A binder for this site on MgrA, a helix-turn-helix transcriptional regulator from Bacillales, faces a mixed chemical problem. Small nonpolar patches lie among charged side chains and exposed backbone groups, and covering the patches risks stripping water from their polar neighbours. Nothing here is measured: structures and binding outcomes alike are computational predictions.

The target sequence: MELNSYFTDIYYYLHPTHEQTISHQSVRILQMIQKEDDVTVSFVSVALKISHNTASEHIKKLVKNGWIIKNRSEQDQRKVYLELTSAGIAVLKENTELDELKLQKALNKLKEDEKTQVIQAFRLLSEAAK

The starting nanobody: QVQLQESGGGLVQAGGSLRLSCAASGRTISDFVLGWYRQAPGKERELVATIGIDGDTYYADSVRGRFTIARDNAKNTVYLQMNSLNPEDTAVYYCNAINTDDDTVDGIQYWGQGTQVTVSS

Modelled complex:
Amino acid sequence: MELNSYFTDIYYYLHPTHEQTISHQSVRILQMIQKEDDVTVSFVSVALKISHNTASEHIKKLVKNGWIIKNRSEQDQRKVYLELTSAGIAVLKENTELDELKLQKALNKLKEDEKTQVIQAFRLLSEAAK
Amino acid sequence: QVQLQESGGGLVQAGGSLRLSCAASGRTISDFVLGWYRQAPGKERELVATIGIDGDTYYADSVRGRFTIARDNAKNTVYLQMNSLNPEDTAVYYCNAINTDDDTVDGIQYWGQGTQVTVSS
Repeated sequence: MELNSYFTDIYYYLHPTHEQTISHQSVRILQMIQKEDDVTVSFVSVALKISHNTASEHIKKLVKNGWIIKNRSEQDQRKVYLELTSAGIAVLKENTELDELKLQKALNKLKEDEKTQVIQAFRLLSEAAK
Repeated sequence: QVQLQESGGGLVQAGGSLRLSCAASGRTISDFVLGWYRQAPGKERELVATIGIDGDTYYADSVRGRFTIARDNAKNTVYLQMNSLNPEDTAVYYCNAINTDDDTVDGIQYWGQGTQVTVSS
């Protein structure tokens, strides 16, 4: 599919230059907390198809790293939700986003109407993917 | 309650080094994740480095290989050794502490007041 070819070009040329220093599972959990509402240990267990105990151990490590914290629900104080810290947001951005400087350089080669077209196309696909 | 006080900032020439210190008072920091953040004029505050209670470290890409975070629980202090400084490192640097006990829910983050680092070319 031609769209996939463009996507791999974009990632190859615009990805961050650093080596990823955190596990794939850590990125998946942090991203889940960013993208979903009311993420609990049970939510992570179901979504990743791992045991509750295994999910709990992964989450404990992320808490010990300072990337997430636990919050109690005001509606039901038996429910504990996960939230990204400032560090967790930063770690996630570095491990999931395109390099900002490289992206800006590429966009600066485009005419203003071409930038608008690219942004709108990405917006349409992003909304369709949800 | 934890109070954080940064020190060691100042003016340094490009290529130089500085060591920042953050002294904690009120509680021991052994159960806290500690971190350094920075904010340059007109920019959002960004992560520089963290050190977990197990000693695991994380560094932002922009500082990896040049900066080292270390904790000294006996002195209740966290350090940031900054080598090979360049003008883009110019910012106010903030110390941060987060309680990460397994039973801690609705944990509180503590921030210092910041220390200025200026790197001249």

Numbering runs sequentially along each chain, without an antibody scheme. At the start, the nanobody meets MgrA with its three variable loops, CDR1 to CDR3, and part of its framework. Each step mutates the working design, meaning the best one so far.

## Step 1: Asp54Trp+Val105Lys

Binder Asp54, in CDR2, grazes target Lys61 and Lys64, while binder Val105, in CDR3, rests against target Lys70, Asn71 and Arg72. Asp54Trp+Val105Lys, applied to this nanobody, yields what is predicted to be a looser binder.

The variant cannot be placed reliably on the target, so its contacts are unknown. A new lysine may be repelled by target Lys70 and Arg72, or tryptophan may be too bulky, but the two effects cannot be separated. The starting sequence remains the working design.

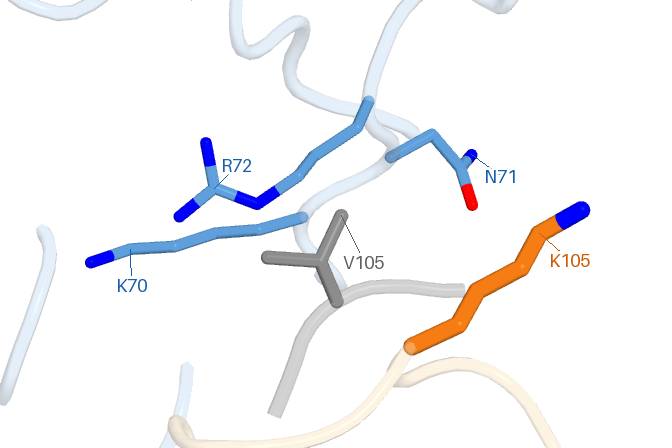
Val105Lys is shown with the old side chain in gray, the new one in orange, and target Lys70, Asn71 and Arg72 in blue. In every panel, a dashed line is a polar contact in that particular model; the description keeps to bonds found in a majority of the models.

## Step 2: Ile98Val

Binder Ile98, in CDR3, lies against target Thr85. If we introduce Ile98Val, what we see in the prediction is looser binding.

Valine, one carbon shorter, only brushes target Ile69 and Thr85. In these surroundings the shorter branch probably leaves a gap in the packing. Ile98 stays.

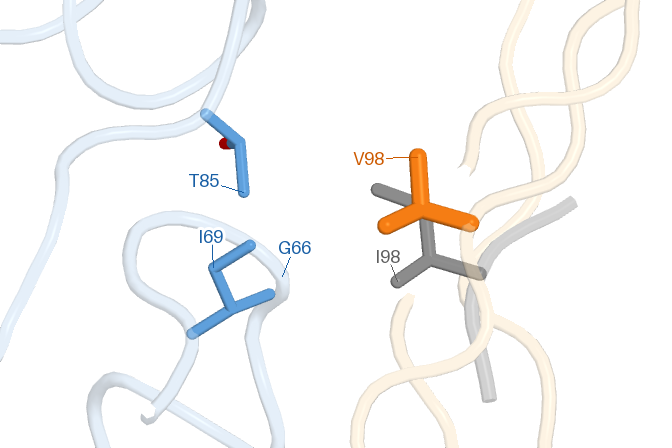
Ile98Val is shown with target Gly66, Ile69 and Thr85.

## Step 3: Gln109Glu

Binder Gln109, in CDR3, has no lasting contact with the target. For the Gln109Glu variant, the computed verdict is beneficial.

Glutamate settles against target Thr85 and Ser86 and hydrogen-bonds to both the backbone and the side chain of that serine. Binder Trp111 now meets the serine too. Target Ser86 begins a helix, where free backbone NH groups tend to welcome a negative charge, which may explain why a carboxylate outdoes the similarly shaped amide. Gln109Glu enters the working design.

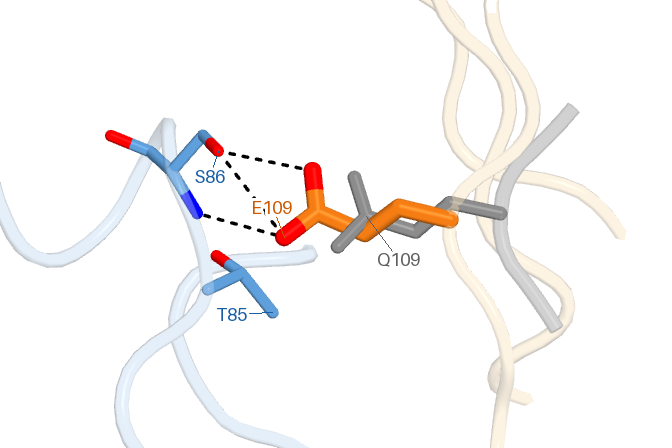
Gln109Glu is shown with target Thr85 and Ser86.

## Step 4: Gly107Met

Binder Gly107, in CDR3, skims target Ile69, Lys70 and Asn71. Following Gly107Met, the nanobody is expected to bind about as strongly as before.

Methionine reaches target Val63 and Ile69, and its backbone hydrogen-bonds with that of target Lys70. Binder Leu47, Ile53 and Val105 also gain packing against target Ala87, Lys64 and Val80, respectively. The added contacts bring no clear benefit, perhaps because ordering a flexible side chain has its own cost. Gly107 stays.

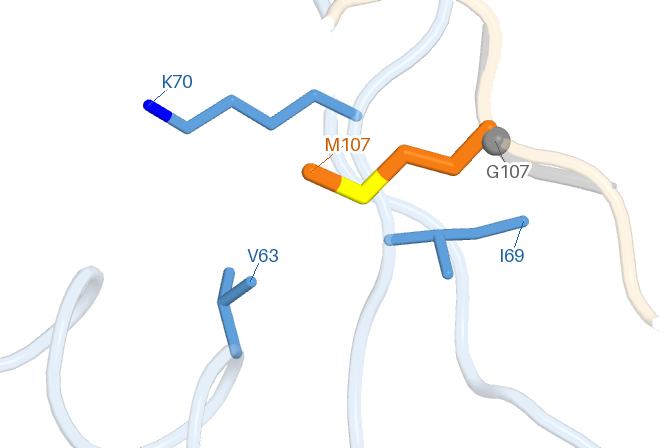
Gly107Met is shown with target Val63, Ile69 and Lys70.

## Step 5: Tyr59Phe

Binder Tyr59, in CDR2, hydrogen-bonds through its backbone to target Gln20. With Tyr59Phe, the modelled complex holds together much as before.

Phenylalanine makes only glancing contact with target Gln20 and Glu94, and the hydrogen bond disappears. Neither that bond nor the tyrosine hydroxyl seems to contribute much. The mutation is not carried forward.

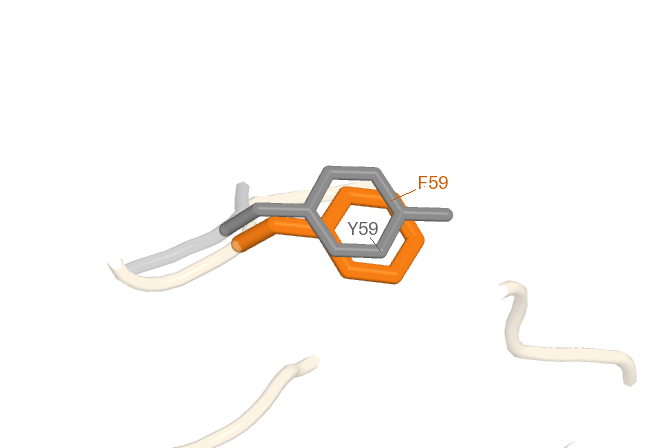
Tyr59Phe is shown with no target residue near enough to draw.

## Step 6: Ile98Lys+Gly107Val

In CDR3, binder Ile98 leans on target Thr85, and binder Gly107 lightly touches target Ile69, Lys70 and Asn71. The predicted effect of Ile98Lys+Gly107Val on affinity is detrimental.

The lysine still meets target Thr85, and the valine meets target Ile69. Binder Leu47 gains contact with target Ala87, and binder Asp54 forms a salt bridge with target Lys64. However, binder Tyr37 loses its packing on target Ser86 and its hydrogen bond to the backbone of target Ala87, while binder Asp106 loses its bond to the backbone of target Arg72. A charge at a packed position may unsettle the neighbouring contacts, though this step isolates neither mutation. Both are dropped.

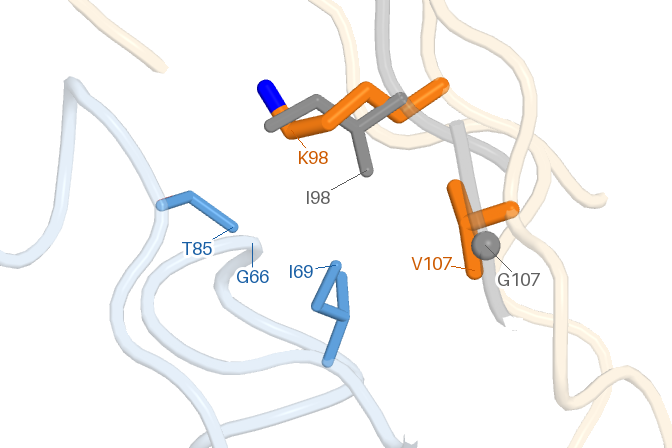
Ile98Lys+Gly107Val is shown with target Gly66, Ile69 and Thr85.

## Step 7: Ile98Val+Thr100Val

Binder Ile98 sits against target Thr85. Binder Thr100, also in CDR3, touches target Val63 and hydrogen-bonds to its backbone. Ile98Val+Thr100Val, applied to the working design, is predicted to yield a tighter binder.

Binder Val98 maintains the contact with target Thr85, while binder Val100 gives up the hydrogen bond and fits against target Val63 and Lys64. That lysine also gains packing from binder Ile53 and a salt bridge from binder Asp54, and binder Val105 reaches target Val80. Contacts from binder Val33, Tyr58 and Asp61 to target Asn65, Trp67 and Glu94, respectively, are lost.

Valine has threonine's shape with a methyl in place of the hydroxyl, which plausibly suits a valine neighbour and a lysine's hydrocarbon stem. Since Ile98Val alone does worse in step 2, Thr100Val is the likelier source of the gain, although that earlier test lacks Gln109Glu. Both mutations are carried forward.

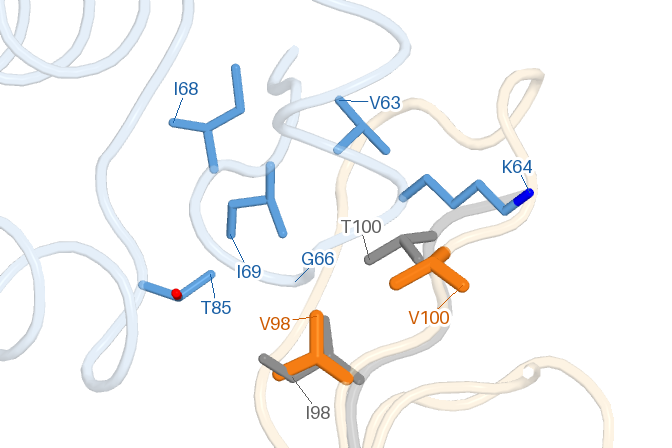
Ile98Val+Thr100Val is shown with target Val63, Lys64, Gly66, Ile68, Ile69 and Thr85.

## Step 8: Ile53Val

Binder Ile53, in CDR2, now lies along target Lys64. If we introduce Ile53Val, we see roughly steady binding in the model.

Valine keeps no consistent target contact. Binder Val33 regains target Asn65, while binder Gly107 loses a backbone hydrogen bond to target Asn71. These shifts may cancel, or packing against a mobile lysine may be worth little at this spot. Ile53 stays.

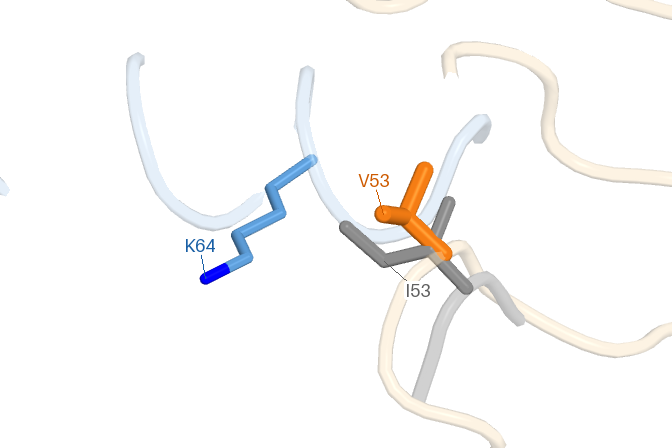
Ile53Val is shown with target Lys64.

## Step 9: Val100Met

Binder Val100 nestles against target Val63 and Lys64. For Val100Met, the computed verdict is strongly detrimental.

Methionine keeps target Val63 but extends to target Gly66 and Ile69. Binder Ile53, Val98 and Val105 lose their packing on target Lys64, Thr85 and Val80, respectively, and gains at target Asn65, Glu94 and Asn95 do not compensate. The longer side chain probably overfills the space and displaces its neighbours, so being nonpolar seems insufficient here. Val100 stays.

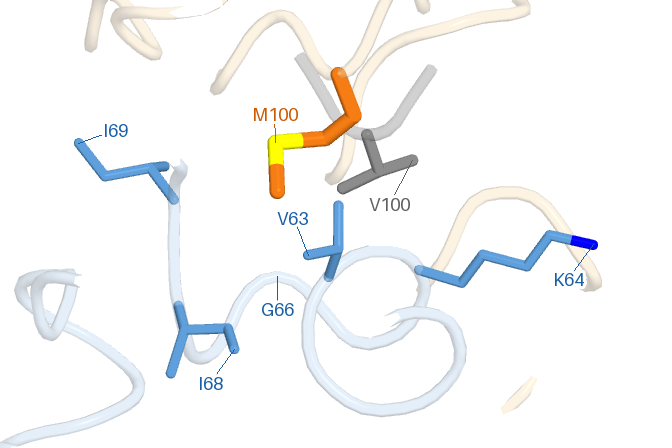
Val100Met is shown with target Val63, Lys64, Gly66, Ile68 and Ile69.

## Step 10: Asp102Glu+Glu109Arg

In CDR3, binder Asp102 forms a close salt bridge with target Lys60, and binder Glu109 engages target Thr85 and Ser86. Following Asp102Glu+Glu109Arg, the nanobody is predicted to bind far more weakly.

Binder Glu102 leaves target Lys60 and merely grazes target Lys70. Binder Arg109 pairs with target Glu83, abandoning the hydrogen bonds to target Ser86. Binder Val98, Val100 and Val105 each lose packing, although new contacts form with target Gln20, Lys61 and Asn65. Losing two polar anchors probably shifts CDR3, but the blame cannot be divided between the mutations. Neither is kept.

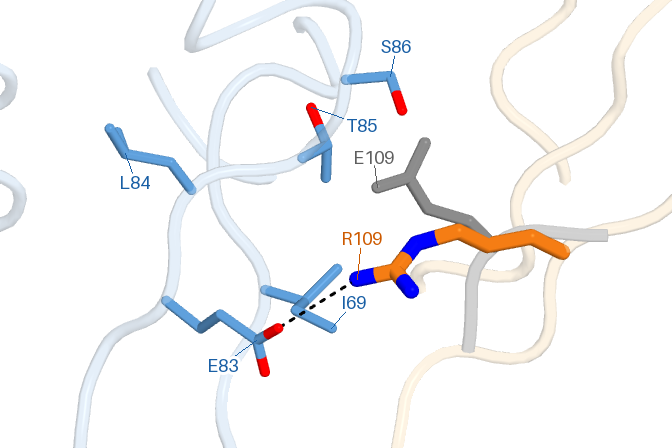
Glu109Arg is shown with target Ile69, Glu83, Leu84, Thr85 and Ser86.

## Step 11: Val33Ala

Binder Val33, in CDR1, presses on target Gly66, in the turn after a helix. Owing to Val33Ala, the modelled complex strengthens.

Alanine itself hardly reaches target Lys64, Asn65 and Gly66, and the gains appear in CDR2. Binder Thr50 hydrogen-bonds to target Trp67, the backbones of binder Ile53 and target Lys64 bond to each other, and binder Asp56 forms a salt bridge with target Lys61. Binder Gly107 loses backbone bonds to target Lys70 and Asn71. Removing the branch probably lets CDR2 seat more closely. Val33Ala joins the working design.

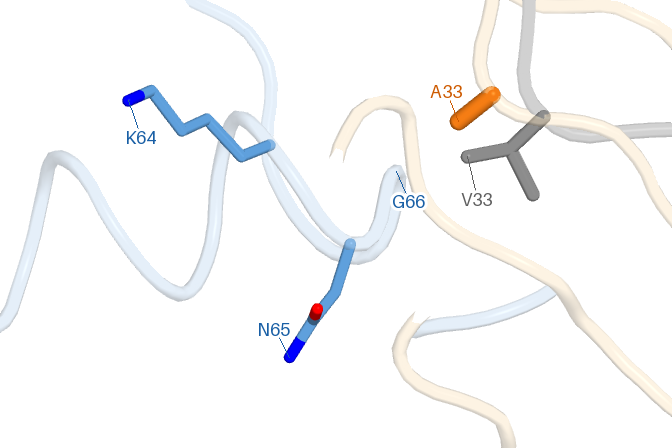
Val33Ala is shown with target Lys64, Asn65 and Gly66.

## Step 12: Ala33Thr

Binder Ala33 sits just within reach of target Lys64, Asn65 and Gly66. The expected effect of Ala33Thr on affinity is severely detrimental.

Threonine hydrogen-bonds to the backbone of target Lys64 and packs against target Asn65 and Gly66, and CDR3 gains contacts with target Lys60 and Lys70. Yet the CDR2 bonds that accompany alanine all vanish. Threonine branches just as valine does, which supports the idea that bulk here props CDR2 away from the target. Ala33 stays.

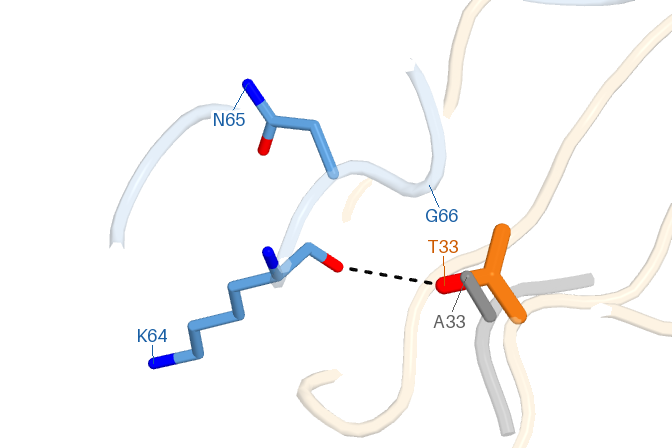
Ala33Thr is shown with target Lys64, Asn65 and Gly66.

## Step 13: Gly52Asp

Binder Gly52, in CDR2, makes faint contact with target Lys64 and Asn65. Gly52Asp, applied to the working design, yields a much looser binder in the prediction.

Aspartate touches the same residues just as faintly and forms no salt bridge. Binder Asp54 gains packing on target Lys64, but the bonds from binder Thr50, Ile53 and Asp56 are again lost. The loop may need glycine's small size or backbone freedom to sit properly. Gly52 stays.

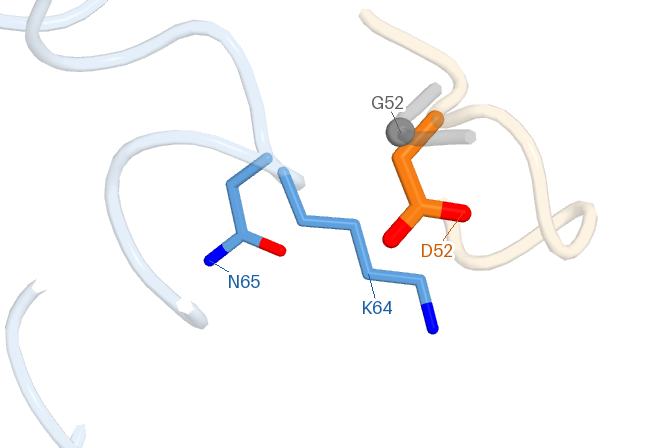
Gly52Asp is shown with target Lys64 and Asn65.

## Step 14: Asp54Glu

Binder Asp54 forms a salt bridge with target Lys64. If we introduce Asp54Glu, predicted binding holds about steady.

Glutamate preserves the bridge and adds packing against the same lysine, while binder Asp102 loses its bridge to target Lys60. A flexible lysine can probably accommodate either acid. The working design keeps Asp54.

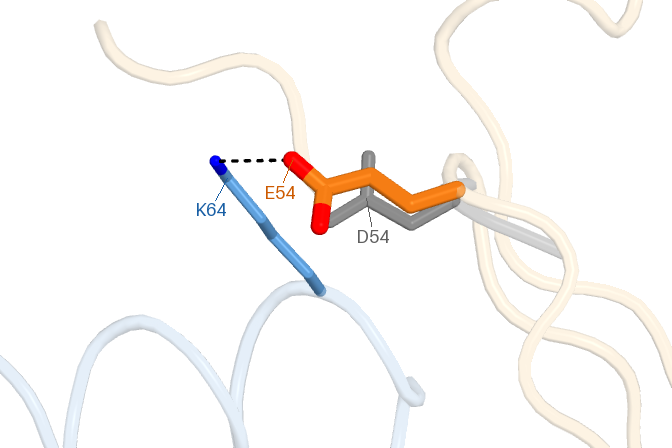
Asp54Glu is shown with target Lys64.

## Step 15: Gly107Val

Binder Gly107 still only skirts target Ile69, Lys70 and Asn71. For Gly107Val alone, the computed verdict is inconsequential.

Valine gains packing on target Ile69 while binder Val105 loses it on target Asn71 and Arg72, apparently an even trade. This points to Ile98Lys as the likelier problem in step 6, though the surrounding design has since changed. Gly107 stays.

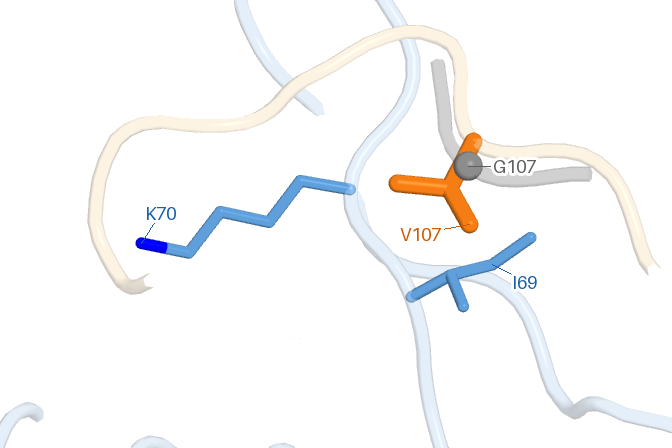
Gly107Val is shown with target Ile69 and Lys70.

## The resulting design and its interface

The best design is the one from step 11, which carries Val33Ala+Ile98Val+Thr100Val+Gln109Glu. It is predicted to bind far better than the start, and its interface is modelled with confidence.

Its sequence: QVQLQESGGGLVQAGGSLRLSCAASGRTISDFALGWYRQAPGKERELVATIGIDGDTYYADSVRGRFTIARDNAKNTVYLQMNSLNPEDTAVYYCNAVNVDDDTVDGIEYWGQGTQVTVSS

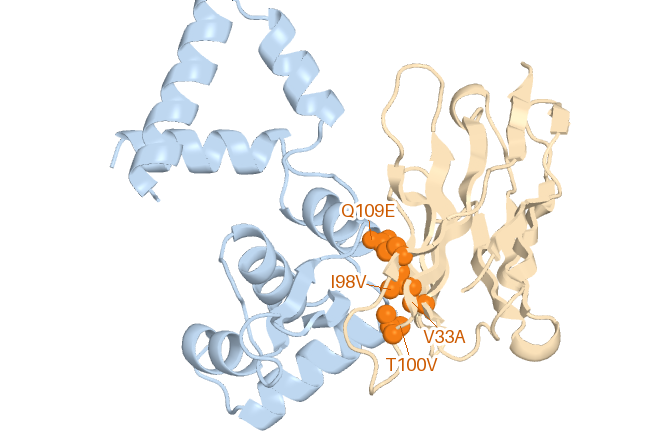
The whole final complex is shown with the target in pale blue, the binder in pale orange, and the side chains that differ from the start as orange spheres.

The predictions favor a glutamate at binder position 109, hydrogen-bonded to target Ser86, with binder Tyr37 and Trp111 packed against the same serine. They also favor compact nonpolar side chains at binder positions 98 and 100, facing target Thr85, Val63 and Lys64. Valine at 98 is favored only as tested together with valine at 100.

Near target Lys64, Asn65 and Gly66, the preference is for small residues. Binder Ala33 and Gly52 appear to let CDR2 make its hydrogen bonds. Acids at binder positions 54, 56 and 102 pair with target Lys64, Lys61 and Lys60, respectively. Binder Tyr58 covers target Ile22, Trp67 and Val91 and hydrogen-bonds to target Glu94 and Asn95, though no mutation tests its importance.

Conservative changes at binder positions 53, 54 and 59, or nonpolar additions at 107, make little predicted difference. The predictions argue against branching at binder position 33, aspartate at 52 and a long side chain at 100. Less certainly, because each comes paired with another mutation, they also argue against positive charges at 98, 105 and 109.